Interviewer: The site offers an exposed strand, with backbone groups that need hydrogen-bond partners, beside greasy side chains and a few charges. How does a binder satisfy them all? Our target is a KTSC domain-containing protein from Alicyclobacillus, and our binder is a nanobody, numbered sequentially along its chain.

Target: MEGKETVLFSDYGIEIIRKRDAIYIRYDAGEIVPRFVESRITEEEFYKAIKSPQDAYEVILSIQERESNP

Starting nanobody: QVQLVESGGGSVQAGGSLRLSCVASGDTSSIELAGWFRQAPGKEREGVAALFIGVDITYYADSVKGRFTVSLDNAKNTVYLQMNSLKPEDTALYYCAAQRTSVLSNFLRGEPDYWGQGTQVTVSA

In silico complex, binder last:
Amino acid sequence: MEGKETVLFSDYGIEIIRKRDAIYIRYDAGEIVPRFVESRITEEEFYKAIKSPQDAYEVILSIQERESNP
Amino acid sequence: QVQLVESGGGSVQAGGSLRLSCVASGDTSSIELAGWFRQAPGKEREGVAALFIGVDITYYADSVKGRFTVSLDNAKNTVYLQMNSLKPEDTALYYCAAQRTSVLSNFLRGEPDYWGQGTQVTVSA
């Protein structure tokens, strides 16, 4: 079994969870067909993402940018 | 059922400090998130601070970040709000609130399961 997960936030189509020592965001990265992904975020990104749907979108964009440019 | 009773409100001058207490009783083991709201005259009630039970995460509204601290004493079933560097804008009726889920979005929408009756905080210039 995976470690304990705690759902911290669930609104505007995102879900933010705590696993052990880390925070993750779950979101739909698909354009036409849903493609759900889970990415690690910082506490600063967590606090930004929960402020508004626009702030959450900005966090997701920055995650995608850093993950697409190894 | 859970009952929440706030105390510690009062009048202070700007720059002062107060500590609010919220004693929970009843089926308190079911609580996963607890915190504080406030409602100033002529304004909507707003979430001020929240504490996740069982994880090391807290939430603060931008207007109080760095000045207010929420904490828990599990042995006393008591949630505290330490309010430092108080401003006249902090004048409000402060409510303790709690819910059975850990989901902060429910809390912030003003939908916690349980509410206290409120304690008044007045900050004079």

Designer: The structures and outcomes we discuss are all model predictions, not measurements. At the start, the binder's CDR3 loop lies along the target strand from Val7 to Asp11. Its CDR2 region meets target Thr6, Leu8, Arg18 and Ile23, plus helical Tyr47 and Ile50. Each design makes one binder edit to the incumbent, the best design so far.

Interviewer: If we introduce Asp56Met, should we expect improvement?

Designer: No, expect a decline. Asp56, in CDR2, only grazes target Arg18. Methionine finds no lasting partner, and binder Val55 loses its contact with target Thr6. The negative charge may be useful near that arginine.

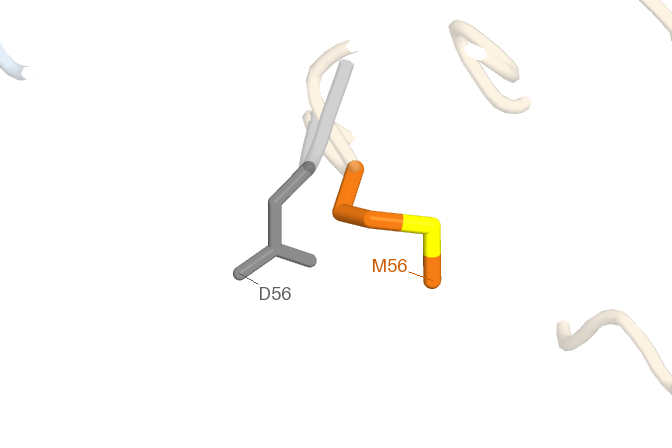
Asp56Met, with the old side chain in gray and the new in orange; target residues, blue in these close-ups, are too distant to appear here. Here and below, any dashes link polar atoms that lie close in one sampled model; the text follows the consensus of the predictions, so the two can differ.

Interviewer: With Leu104Phe, does the binder become less sticky?

Designer: Yes, far less sticky, by prediction. Leu104, in CDR3, forms a backbone-to-backbone hydrogen bond with target Leu8. With phenylalanine, the model cannot place the binder reliably. A rigid ring may not fit where the backbones come so close.

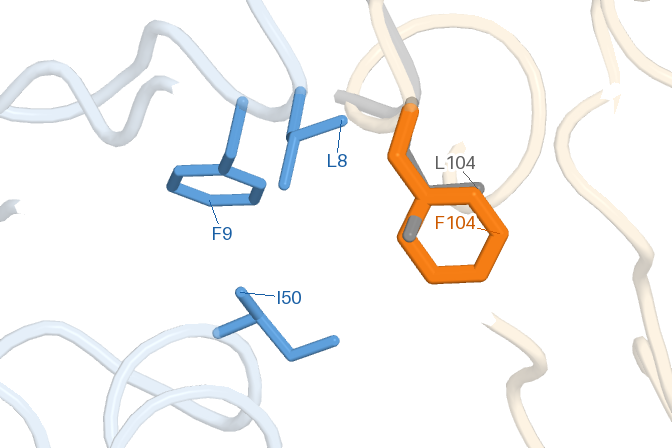
Leu104Phe with target Leu8, Phe9 and Ile50.

Interviewer: Describe the consequence of Ser102Gly.

Designer: A steep predicted decline. Ser102, in CDR3, hydrogen-bonds to the backbone of target Val7, whereas the glycine design has no dependable binding geometry. Losing the hydroxyl and loosening the loop could both contribute.

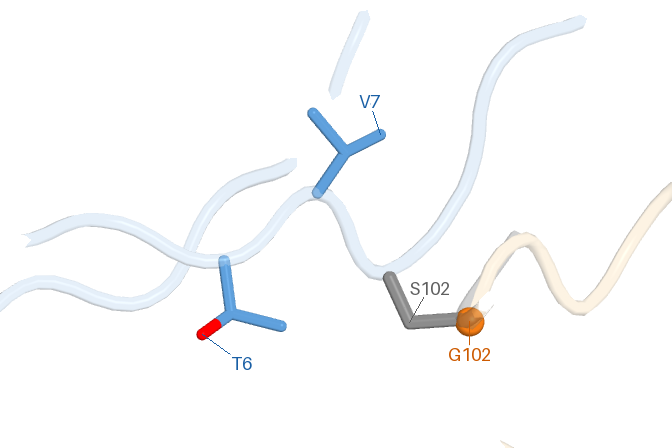
Ser102Gly with target Thr6 and Val7.

Interviewer: Does Ser105His make this a weaker binder?

Designer: Yes, it is predicted to be much weaker. Ser105, in CDR3, rests against target Phe9 and Asp11 and hydrogen-bonds to the backbone of Ser10. Histidine leaves the binder's placement uncertain, perhaps because its ring cannot adapt to that bond's geometry.

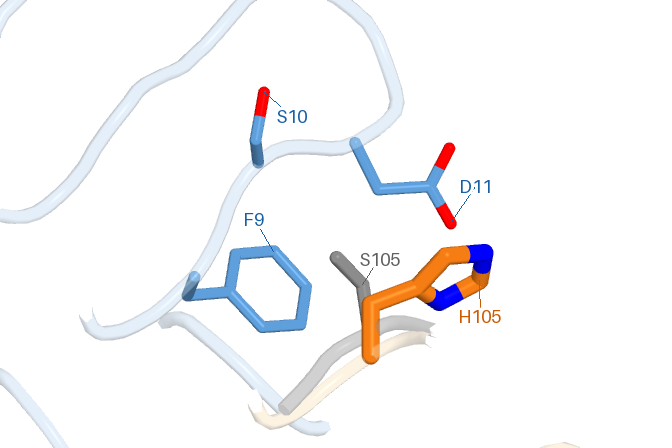
Ser105His with target Phe9, Ser10 and Asp11.

Interviewer: Is the Ser102Ala version better than the incumbent?

Designer: No, it is computed to be poorer. Alanine merely brushes target Thr6, Val7 and Leu8, and binder Val55 comes away from Thr6. Alanine is essentially serine without its hydroxyl, so the missing bond to Val7 is the likely cause.

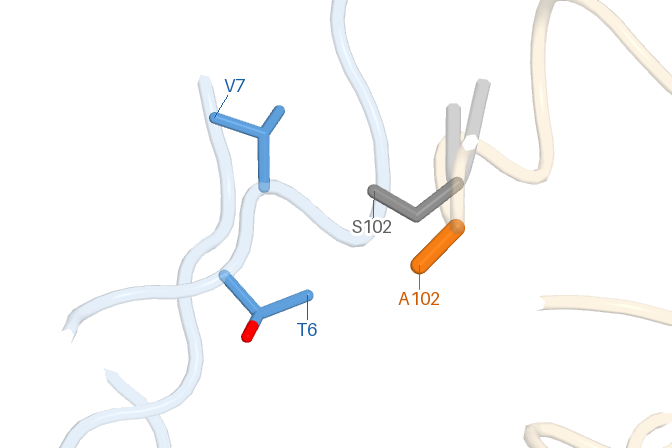
Ser102Ala with target Thr6 and Val7.

Interviewer: Explain what Val55Ala does to binding.

Designer: It impairs predicted binding. Valine, in CDR2, sits against target Thr6, while alanine makes only a glancing contact with Arg18. It seems too short to cover the threonine.

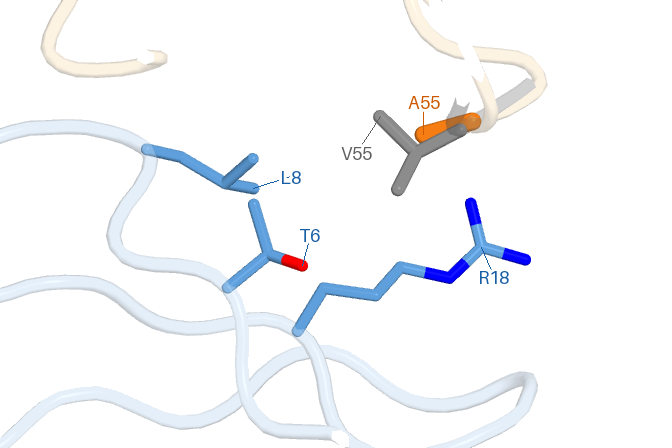
Val55Ala with target Thr6, Leu8 and Arg18.

Interviewer: Should we expect Phe52Gly to improve the binder?

Designer: No, expect a decline. This CDR2 ring covers target Leu8, and glycine keeps no stable contact. Binder Ser105 and Arg109 gain contacts with target Ser10, but these apparently cannot replace the lost nonpolar packing.

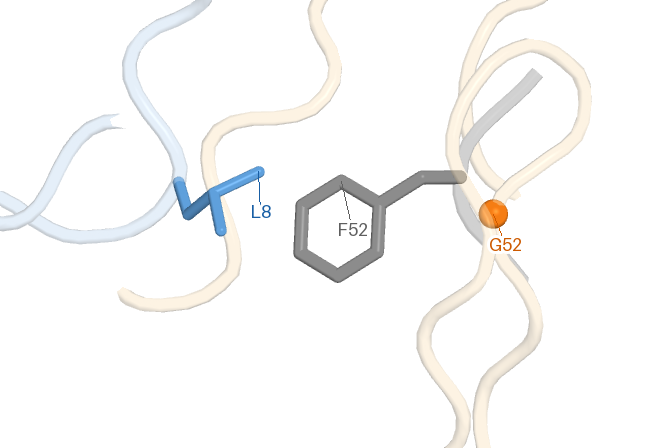
Phe52Gly with target Leu8.

Interviewer: Does Ile57Arg make it less sticky?

Designer: Yes, much less in the model. Ile57, in CDR2, nestles against target Leu8, Ile23 and Arg18. Arginine yields no trustworthy arrangement of the complex. Burying a positive charge in a greasy patch, beside another arginine, is probably costly.

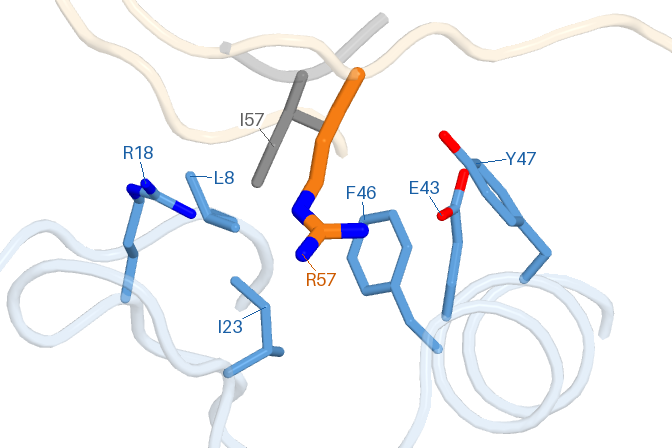
Ile57Arg with target Leu8, Arg18, Ile23, Phe46 and their neighbors.

Interviewer: In a word or two, what follows from Phe52Trp?

Designer: Predicted improvement. Tryptophan keeps the contact with target Leu8 and also reaches Phe46 on the helix. Its larger ring system plausibly buries more nonpolar surface. This design becomes the incumbent.

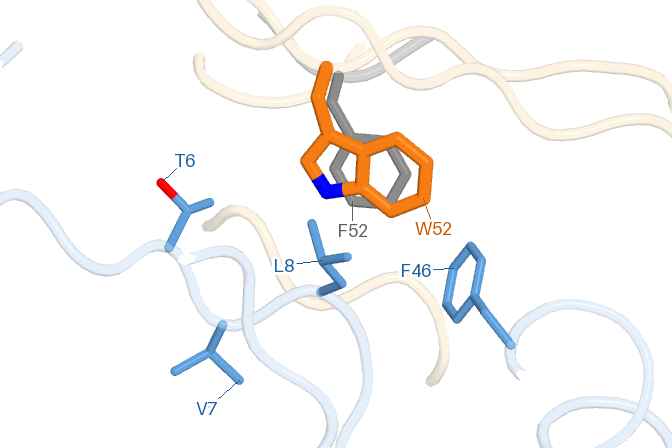
Phe52Trp with target Thr6, Val7, Leu8 and Phe46.

Interviewer: Does Leu104Ile weaken the binder?

Designer: No, it is predicted to be stronger. The backbone bond to target Leu8 survives, and isoleucine adds packing against Phe9. Binder Leu108 also settles onto target Phe9 and Ile50. Isoleucine branches next to the backbone, which favors an extended chain and may suit this pairing. The new incumbent carries both Trp52 and Ile104.

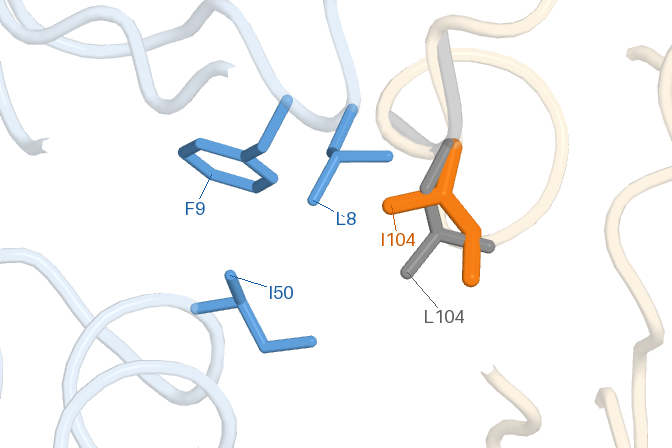
Leu104Ile with target Leu8, Phe9 and Ile50.

Interviewer: Is the Val103Ile version a better binder?

Designer: No, the predictions put them on par. Either side chain at this CDR3 position lies against target Val7, Phe9 and Ser10. The extra carbon finds no new partner, and Val103 stays.

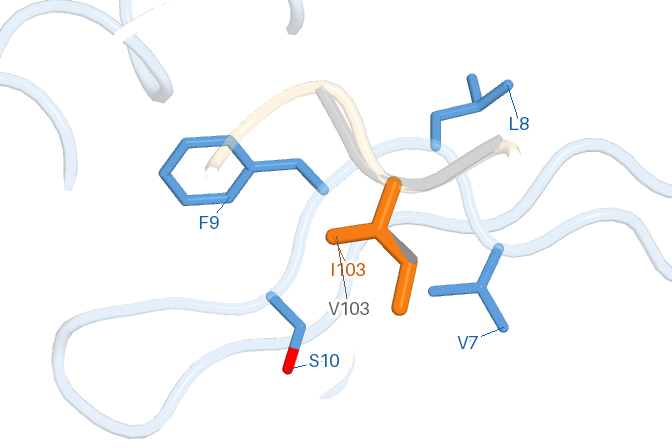
Val103Ile with target Val7, Leu8, Phe9 and Ser10.

Interviewer: What does Ile57Pro do to binding?

Designer: It leaves modelled binding about unchanged. Proline keeps target Leu8 and Ile23 but trades Arg18 for Phe46. One contact may simply offset the other, and the incumbent keeps Ile57.

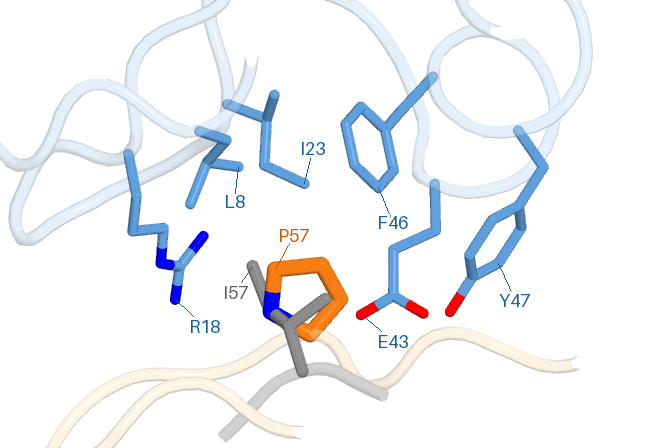
Ile57Pro with target Leu8, Arg18, Ile23, Phe46 and their neighbors.

Interviewer: If we introduce Ser102Tyr, should the binder improve?

Designer: No, expect a large decline. Tyrosine leans on target Thr6 and gives up the bond to Val7. Binder Ile57, Val103 and Ser105 also lose contacts with target Leu8, Ser10 and Phe9, respectively. Its hydroxyl probably sits too far out to stand in for serine's.

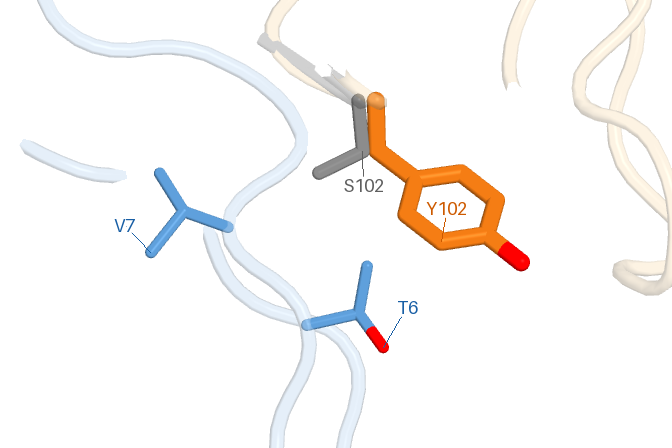
Ser102Tyr with target Thr6 and Val7.

Interviewer: Is the binder less sticky with Ser105Glu?

Designer: No, it is predicted to be about equally sticky. Glutamate preserves serine's contact with target Phe9 and the bond to the Ser10 backbone, and adds packing on Ser10. However, binder Val103 loses target Phe9 and Ser10, and binder Leu108 loses Phe9. Gains and losses may cancel, and Ser105 stays.

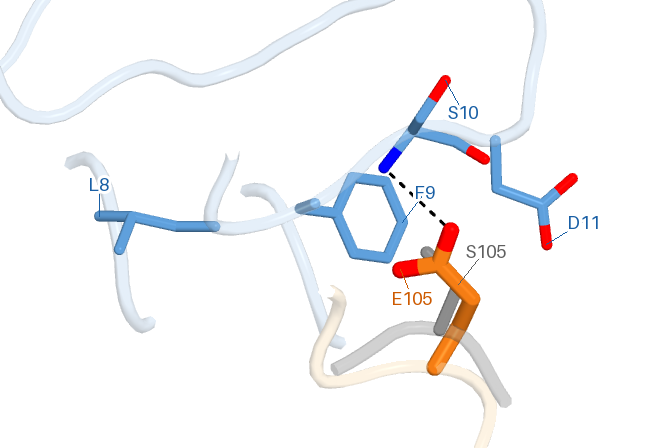
Ser105Glu with target Leu8, Phe9, Ser10 and Asp11.

Interviewer: Sum up Ser102Asn briefly.

Designer: A sharp computed decline. Asparagine touches target Thr6 but does not reproduce the bond to Val7. Being polar is apparently insufficient, and serine's short reach seems to matter too.

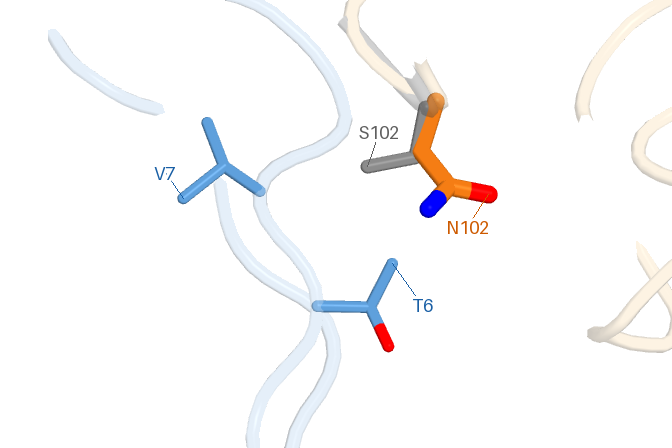
Ser102Asn with target Thr6 and Val7.

Interviewer: Does Val103Leu give a weaker binder?

Designer: Not weaker, just about equivalent in the prediction. Leucine holds target Val7 and Phe9 but lets go of Ser10, while binder Leu108 slips off Phe9. The contacts don't explain why those losses cost so little. The incumbent stands.

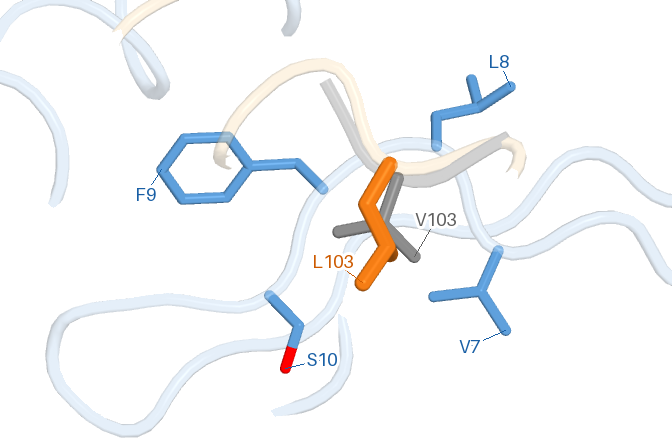
Val103Leu with target Val7, Leu8, Phe9 and Ser10.

Interviewer: Is the Ile57Met version better than the incumbent?

Designer: Yes, it is the better predicted binder. Methionine retains target Leu8, Arg18 and Ile23 and adds Phe46. Its flexible, uncharged chain seems able to span a patch that isoleucine and proline each cover only partly. The edit is kept.

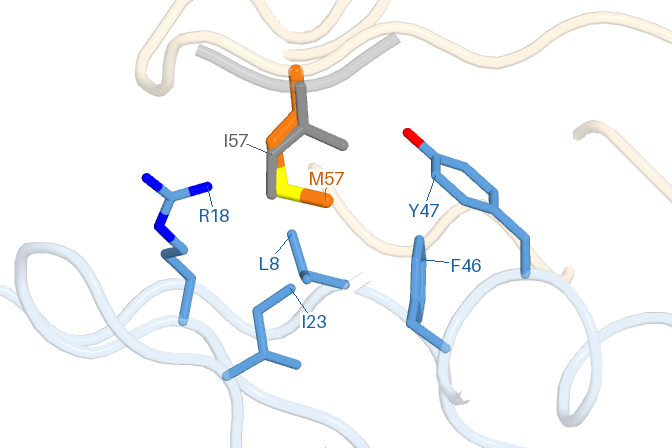
Ile57Met with target Leu8, Arg18, Ile23, Phe46 and Tyr47.

Interviewer: Which design is best overall?

Designer: The one combining Phe52Trp, Leu104Ile and Ile57Met. Its predicted binding is far better than at the start, and its interface is modelled with confidence.

Final nanobody: QVQLVESGGGSVQAGGSLRLSCVASGDTSSIELAGWFRQAPGKEREGVAALWIGVDMTYYADSVKGRFTVSLDNAKNTVYLQMNSLKPEDTALYYCAAQRTSVISNFLRGEPDYWGQGTQVTVSA

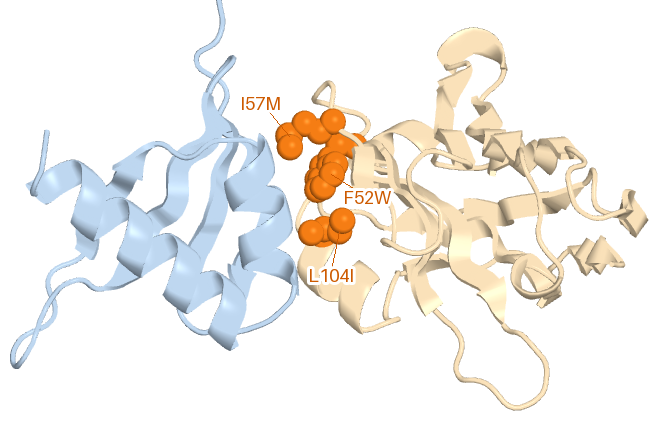
The whole final complex, with the target in pale blue, the binder in pale orange and the side chains that differ from the start as orange spheres.

Interviewer: What does this target want from a binder?

Designer: Along the target strand, the predictions favor a closely fitted CDR3. That means serine at 102 to bond with the Val7 backbone, an aliphatic side chain at 103, and isoleucine at 104 to pair with Leu8 and cover Phe9. At 105, serine or glutamate can bond to the Ser10 backbone.

In CDR2, they favor tryptophan at 52 and methionine at 57, both bridging target Leu8 and Phe46, with Val55 and Asp56 retained. Other contacts persist, though no edit tests them: binder Thr58 and Tyr59 meet target Tyr47 and Ile50, while binder Asp62 and Arg109 form salt bridges with target Lys51 and Asp11.

The predictions argue against replacing binder Ser102, putting aromatic rings at 104 or 105, placing a positive charge at 57, or trimming the nonpolar side chains at 52 and 55.